The target is a beta-D-galactosidase from Bacteroidales, possibly a single domain of the protein. Its sequence is: MIIDSLQNADLYYSINPYFKKAFEYLKTLNLANLAPSKTHVLGDAIIVNINEVKLKNKSDTKLEAHNKYIDIQIPLNAVESFGWKDRAECKDAEILDKEKDLQFFADKASTYFSLQAGEFVVFFPHDAHAPSVGEGVIKKIVIKILVENL

The site combines the target's N-terminal segment and a nearby helix with a group of strands and loops, offering both nonpolar and charged side chains. The binder is a 76-residue, three-helix minibinder that starts as: SLEEIMERNFEGLQRIARQFAAGKGGPESKEELIKTLEKIYARNFAIFYRLDPVEARRYEREFARRFDRLIARIRQ

In silico complex, binder last:
Amino acid sequence: MIIDSLQNADLYYSINPYFKKAFEYLKTLNLANLAPSKTHVLGDAIIVNINEVKLKNKSDTKLEAHNKYIDIQIPLNAVESFGWKDRAECKDAEILDKEKDLQFFADKASTYFSLQAGEFVVFFPHDAHAPSVGEGVIKKIVIKILVENL
Amino acid sequence: SLEEIMERNFEGLQRIARQFAAGKGGPESKEELIKTLEKIYARNFAIFYRLDPVEARRYEREFARRFDRLIARIRQ
Repeated sequence: MIIDSLQNADLYYSINPYFKKAFEYLKTLNLANLAPSKTHVLGDAIIVNINEVKLKNKSDTKLEAHNKYIDIQIPLNAVESFGWKDRAECKDAEILDKEKDLQFFADKASTYFSLQAGEFVVFFPHDAHAPSVGEGVIKKIVIKILVENL
Repeated sequence: SLEEIMERNFEGLQRIARQFAAGKGGPESKEELIKTLEKIYARNFAIFYRLDPVEARRYEREFARRFDRLIARIRQ
């Protein structure tokens, strides 16, 4: 997994051919006044979700992972904490939901970390993650980026 | 550049270690933290090699020494 600030997003344009397009789309938005939405910026290759989410206690969260997509997660207006575990270390996998590209794990996260507003984390298919840990309601962006030959 | 990405990634590992040291959650022990950081480091270097194997090879020894020092500090 990779953690940085939106101010440094251009460093990551070489990781996947769709990163540049995704982050440049975000620059067209007024991040202070976003409504919840789901936008297909480039068909199924780049999907931008803007949501308000109620944060949860660690005990109420599950590890999840994706096969087809890289996740970029961005808290916009408050601190968000995340659980993480190496997917290869997970032992209690649930059935993969192929339509949602989503697999849950009952495993305990190996660690938790926090992001400030305007920071981002990149989760690859090998990164099992438990998002939305904390208190309160926050606004966040989740970008799904199609994996291309990583 | 890939060197800049590797630098930012290493700062991310240090941040996880600092959050643990500050009691902001995370693993229950230093040993679990060390195992976690080793997994993240190894996974991220595999990505760096896929992106640019020449640059990844060029800096791998430097980042490995820096990573070993980070682990040594956690054990203290």

All structures and outcomes described here are computational predictions, untested by experiment. Each mutant is built on, and compared with, the best design so far, called the reference.

The first mutant combines R8E and E32K. In helix 1, Arg8 forms a salt bridge with target Asp4 and lies against target Leu11, while Glu32 makes no lasting contact. Computed binding goes down. Glu8 sits near the like charge of the target aspartate, so repulsion probably replaces attraction.

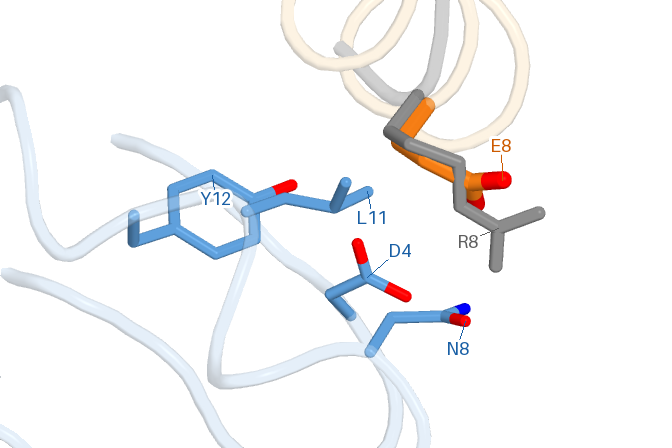
R8E near target Asp4 and Leu11, with the old side chain gray, the new one orange and target residues blue. These views use one predicted model apiece and draw its polar contacts as dashes; the text follows the consensus of the predictions, so the two can differ.

R8T, P27H and R43Y alter that same arginine, a proline resting on target Thr111, and a helix 2 arginine that pairs with target Asp86 and touches target His126. The mutant is predicted to bind much worse, with no reliable placement on the target. Removing two salt bridges at once is a plausible cause.

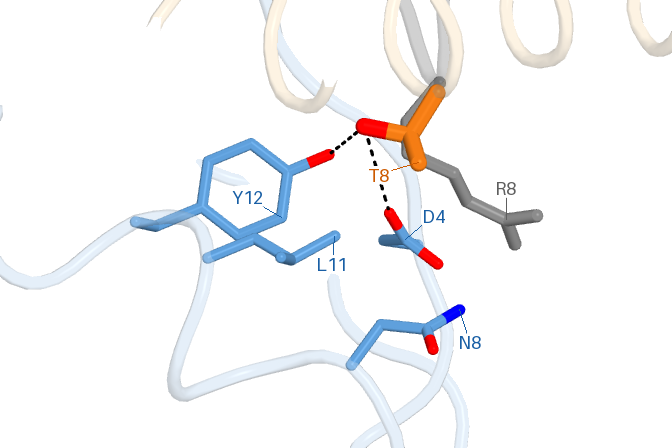
R8T beside target Asp4, Asn8, Leu11 and Tyr12.

G26A changes a loop glycine that grazes target Lys58, Thr111 and Tyr112, and R43K changes the partner of target Asp86. Predicted binding is essentially unchanged, so the reference stays. Ala26 meets target Tyr112, and Lys43 retains both the salt bridge and the histidine contact, suggesting that either positive side chain serves.

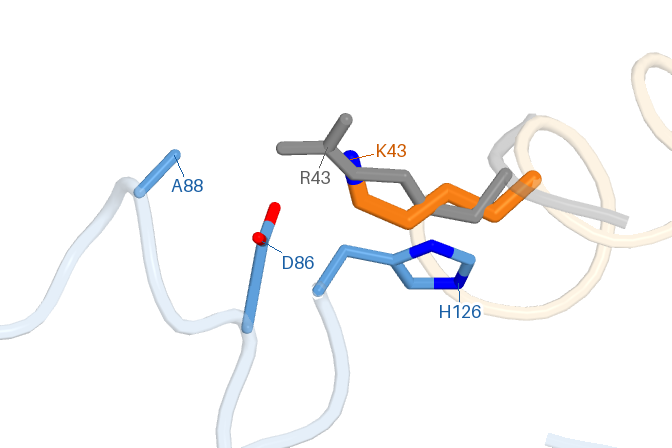
R43K with target Asp86, Ala88 and His126.

I5F and T36K replace two packed residues: Ile5 lies on target Leu11 and Tyr12, and Thr36 on target Trp84 and Thr111. Predicted affinity is much lower, and no dependable binding mode emerges. Both replacements are larger and may not fit.

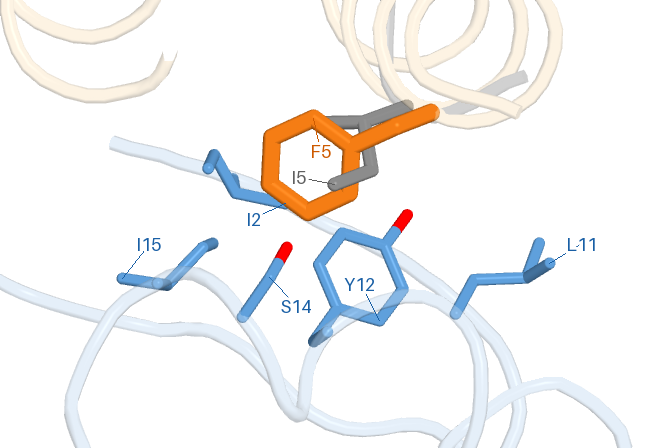
I5F, overlaid on the reference pose, near target Leu11, Tyr12 and Ile15.

N44L removes a helix 2 hydrogen bond to the backbone of target Met1, while D68E alters a helix 3 residue with no stable target contact. Computed binding goes up sharply, and this mutant becomes the reference. Leu44 only brushes target Met1 and Ile2, and binder Asn9 gains contacts with target Ile2 and Tyr12. Leucine may suit these nonpolar neighbors and favors helix more than asparagine does, although its share of the gain cannot be separated from that of Glu68.

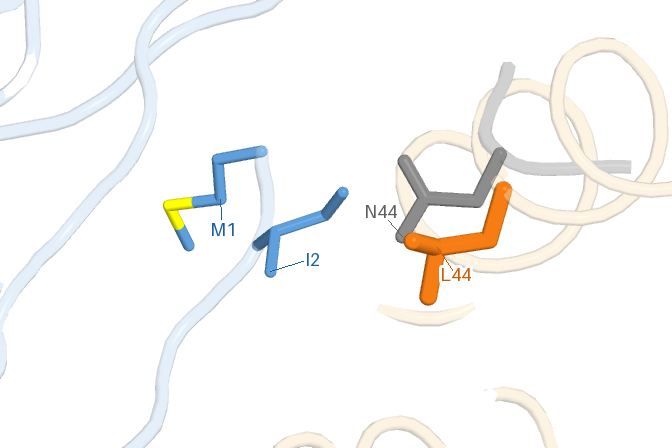
N44L next to target Met1 and Ile2.

I5V and R8V shorten the helix 1 residues that contact target Leu11 and Tyr12, and target Asp4, respectively. Predicted binding is greatly reduced, and the binder's position becomes uncertain. Valine offers less packing surface and no charge, so both anchors probably weaken.

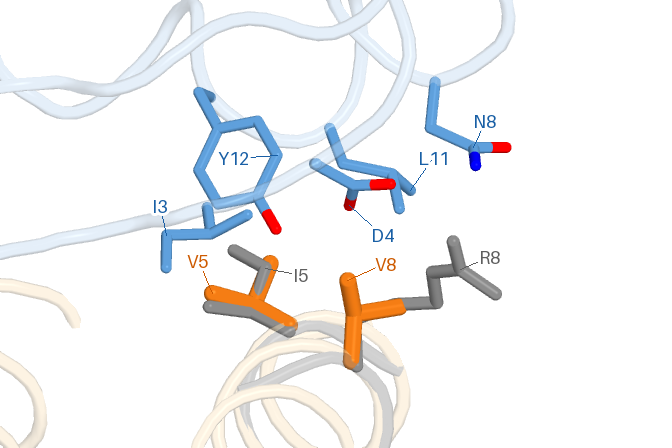
R8V and I5V, overlaid on the reference pose, near target Asp4, Leu11 and Tyr12.

In S1L, G26N and T36N, the terminal serine and loop glycine touch the target only lightly, whereas Thr36 sits on target Trp84 and Thr111 and now hydrogen-bonds to target Ser110. The mutant is predicted to bind far worse. Asn36 makes additional hydrogen bonds but no longer packs against the threonine, and binder Ile40 loses target Met1. Extra polar contacts may not compensate for poorer packing.

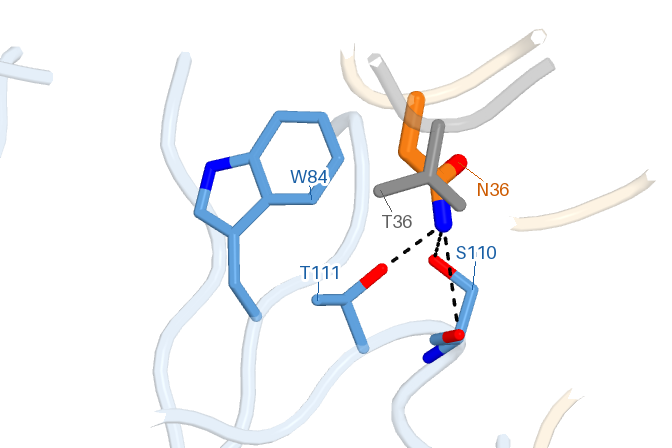
T36N among target Trp84, Ser110 and Thr111.

Q19Y replaces a glutamine that touches target Phe113 and hydrogen-bonds to the backbone of target Ser114; K39R replaces the salt-bridge partner of target Glu89. Predicted affinity is lower. Arg39 bridges to both target Asp86 and Glu89, and Tyr19 spreads over target Tyr112, Phe113 and Ser114. The backbone hydrogen bond disappears, however, which may outweigh these additions.

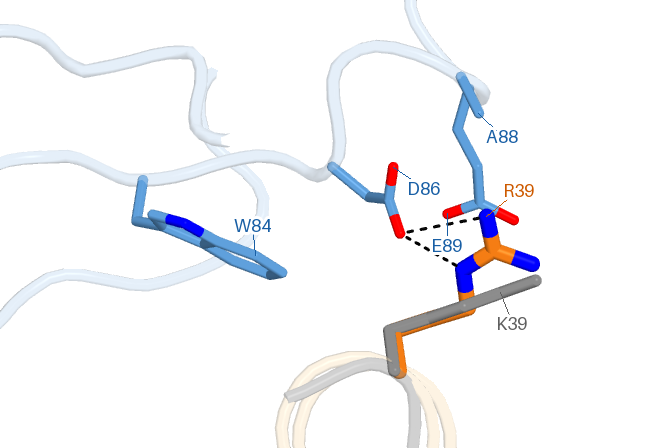
K39R with target Trp84, Asp86 and Glu89.

Another mutant carries E4Q, G25E and L51I. Glu4 rests on target Leu11, the loop residue Gly25 skims target Lys58, and Leu51 covers target Ser14 and Ile15. Computed binding goes down steeply. Glu25 gains a salt bridge to the lysine and hydrogen bonds to target Ser81 and Ser114, while Ile51 loses the serine contact. The contacts do not readily explain so large a drop; the loop may need glycine's flexibility.

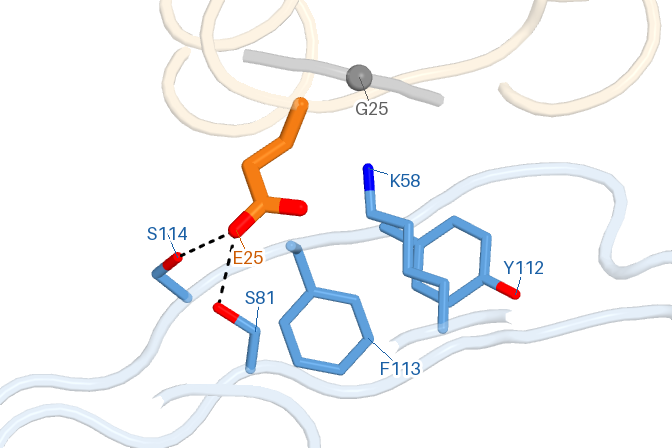
G25E near target Lys58, Ser81, Tyr112, Phe113 and Ser114.

G25F, E28A and R43H change that glycine again, together with the salt-bridge partners of target Lys108 and Asp86. Predicted binding is strongly reduced. Phe25 reaches target Ser81, Tyr112 and Phe113, but both bridges are gone. His43, likely to be mostly uncharged, keeps only packing contacts.

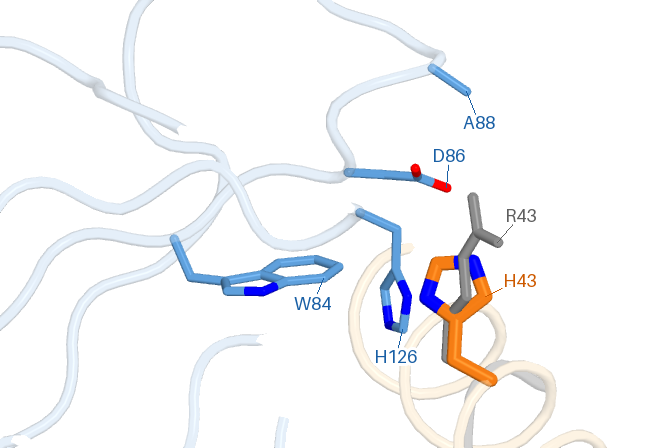
R43H beside target Asp86 and His126.

R15E and R43E reverse two charges. Arg15 pairs with target Glu119 and hydrogen-bonds to the backbone of target Ser114, while Arg43 pairs with target Asp86. Predicted affinity is far lower. Glu15 has no steady partner, and Glu43 lies near target Asp86 and Asp127, where repulsion is likely.

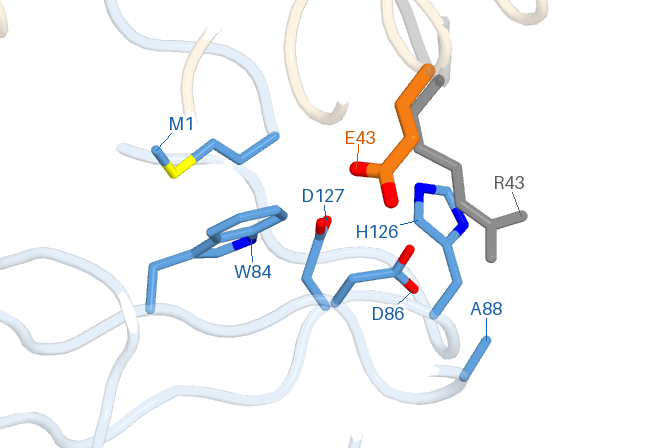
R43E near target Asp86, His126 and Asp127.

Q19N shortens the glutamine that meets target Phe113 and Ser114, and E28P removes the partner of target Lys108. The mutant is predicted to bind much worse. It adopts a different pose, with Asn19 hydrogen-bonded to the backbone of target Ser14. Shorter reach, or proline's constraint near the start of helix 2, could be responsible.

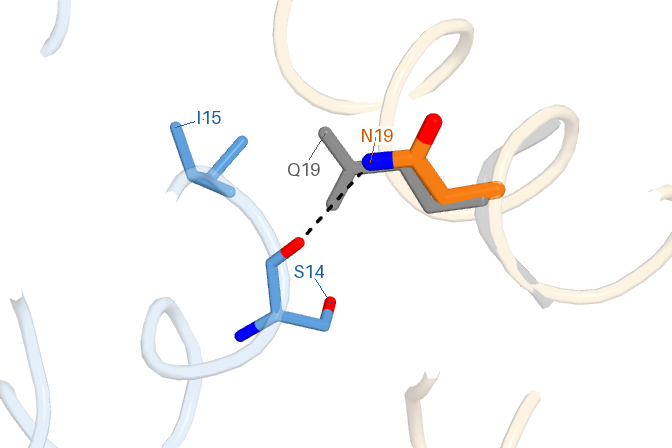
Q19N near target Ser14 and Ile15, with the reference binder overlaid on the mutant's pose.

F10L and E55A affect residues without steady target contacts, and T36S trims the threonine that meets target Trp84, Ser110 and Thr111. Predicted binding is improved, and all three mutations enter the reference. Ser36 keeps these partners and adds a hydrogen bond to the backbone of target Ser110. Binder Ile5 gains target Ile15, though Glu28 of the binder loses its salt bridge and Arg15 its backbone hydrogen bond. A smaller hydroxyl side chain may sit more comfortably, but the other mutations could also contribute.

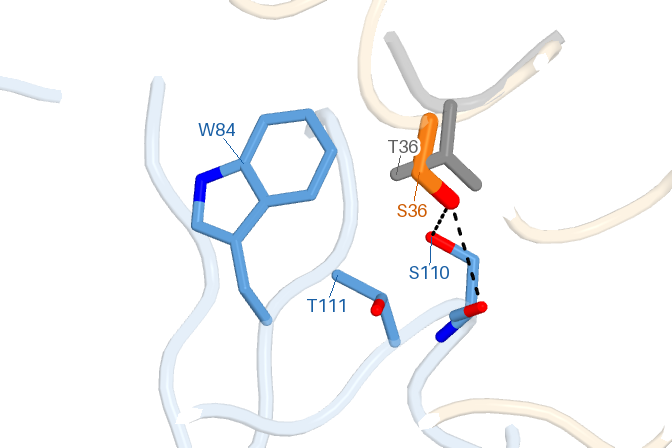
T36S with target Trp84, Ser110 and Thr111.

L33Y enlarges a residue that grazes target Thr111, and I40V shrinks one lying on target Met1 and Trp84. Computed binding goes down. Tyr33 now packs against the threonine, which binder Pro27 no longer does, and Val40 keeps both partners. Valine may fill this nonpolar patch less completely, or tyrosine may disturb the neighboring fit.

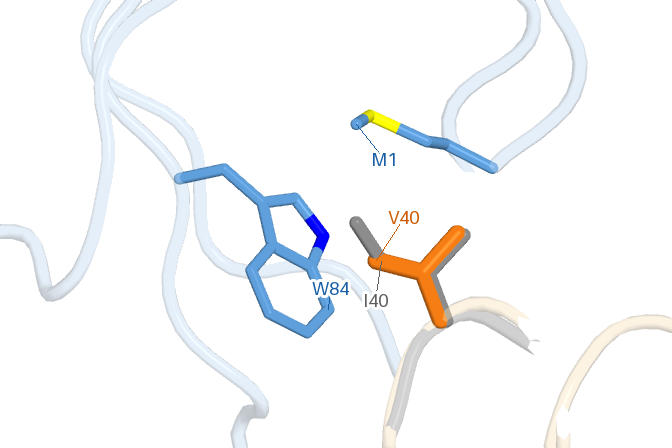
I40V against target Met1 and Trp84.

I5L, G25A and S36L alter the isoleucine on target Leu11, Tyr12 and Ile15, the glycine just touching target Tyr112, and the serine bonded to target Ser110. Predicted affinity is much lower, and the binder cannot be placed with confidence. Leu36 adds bulk and cannot make the side-chain hydrogen bonds, consistent with a tight, partly polar spot, though either other change could matter.

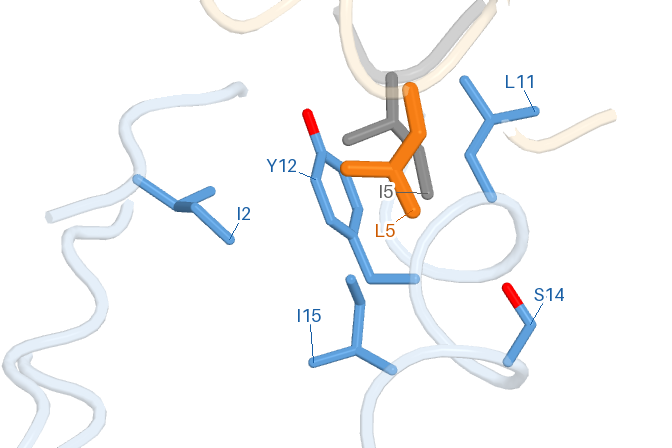
I5L, overlaid on the reference pose, near target Leu11, Tyr12 and Ile15.

E3R and S29A change residues in helices 1 and 2 that have no persistent target contact. The mutant is predicted to bind better and becomes the reference. Neither new residue engages the target steadily, though binder Leu44 settles onto target Met1. Direct contacts explain little here; helix stabilization by alanine or a more favorable overall charge is possible.

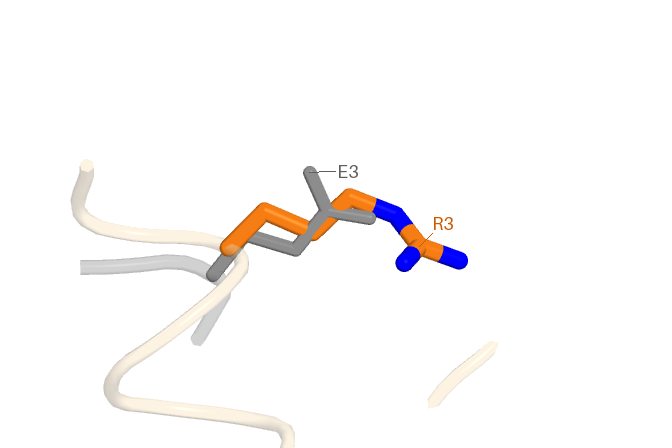
E3R, with no target residue close enough to be drawn.

This mutant is the best design overall. It carries E3R, F10L, S29A, T36S, N44L, E55A and D68E, has a confidently modelled interface, and is predicted to bind far better than the starting design. Its sequence is: SLREIMERNLEGLQRIARQFAAGKGGPEAKEELIKSLEKIYARLFAIFYRLDPVAARRYEREFARRFERLIARIRQ

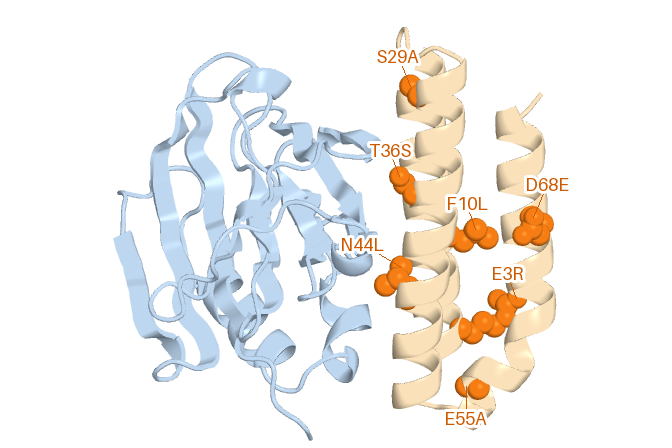
The final complex, with the target pale blue, the binder pale orange and side chains that differ from the start as orange spheres.

The predictions favor a binder that combines nonpolar packing with positive charges facing the target's acids. Binder Ile5 and Leu51 cover the target helix bearing Leu11, Tyr12 and Ile15, while Ile16 meets target Ile3 and Phe113. Binder Ile40, Leu44 and Ile47 lie across target Met1, Ile2, Trp84 and Phe124. Binder Arg8, Arg15, Lys39 and Arg43 pair with target Asp4, Glu119, Glu89 and Asp86, respectively, and lysine appears acceptable at position 43. Binder position 36 suits a small hydroxyl side chain, and glutamine at 19 reaches the backbone of target Ser114.

Because mutations come in groups, these preferences remain inferences. The predictions argue against acidic or uncharged replacements for the interface arginines, bulk at position 36, and substitution of binder Ile5 or Gly25. They also suggest that added contacts alone are a poor guide to a better design.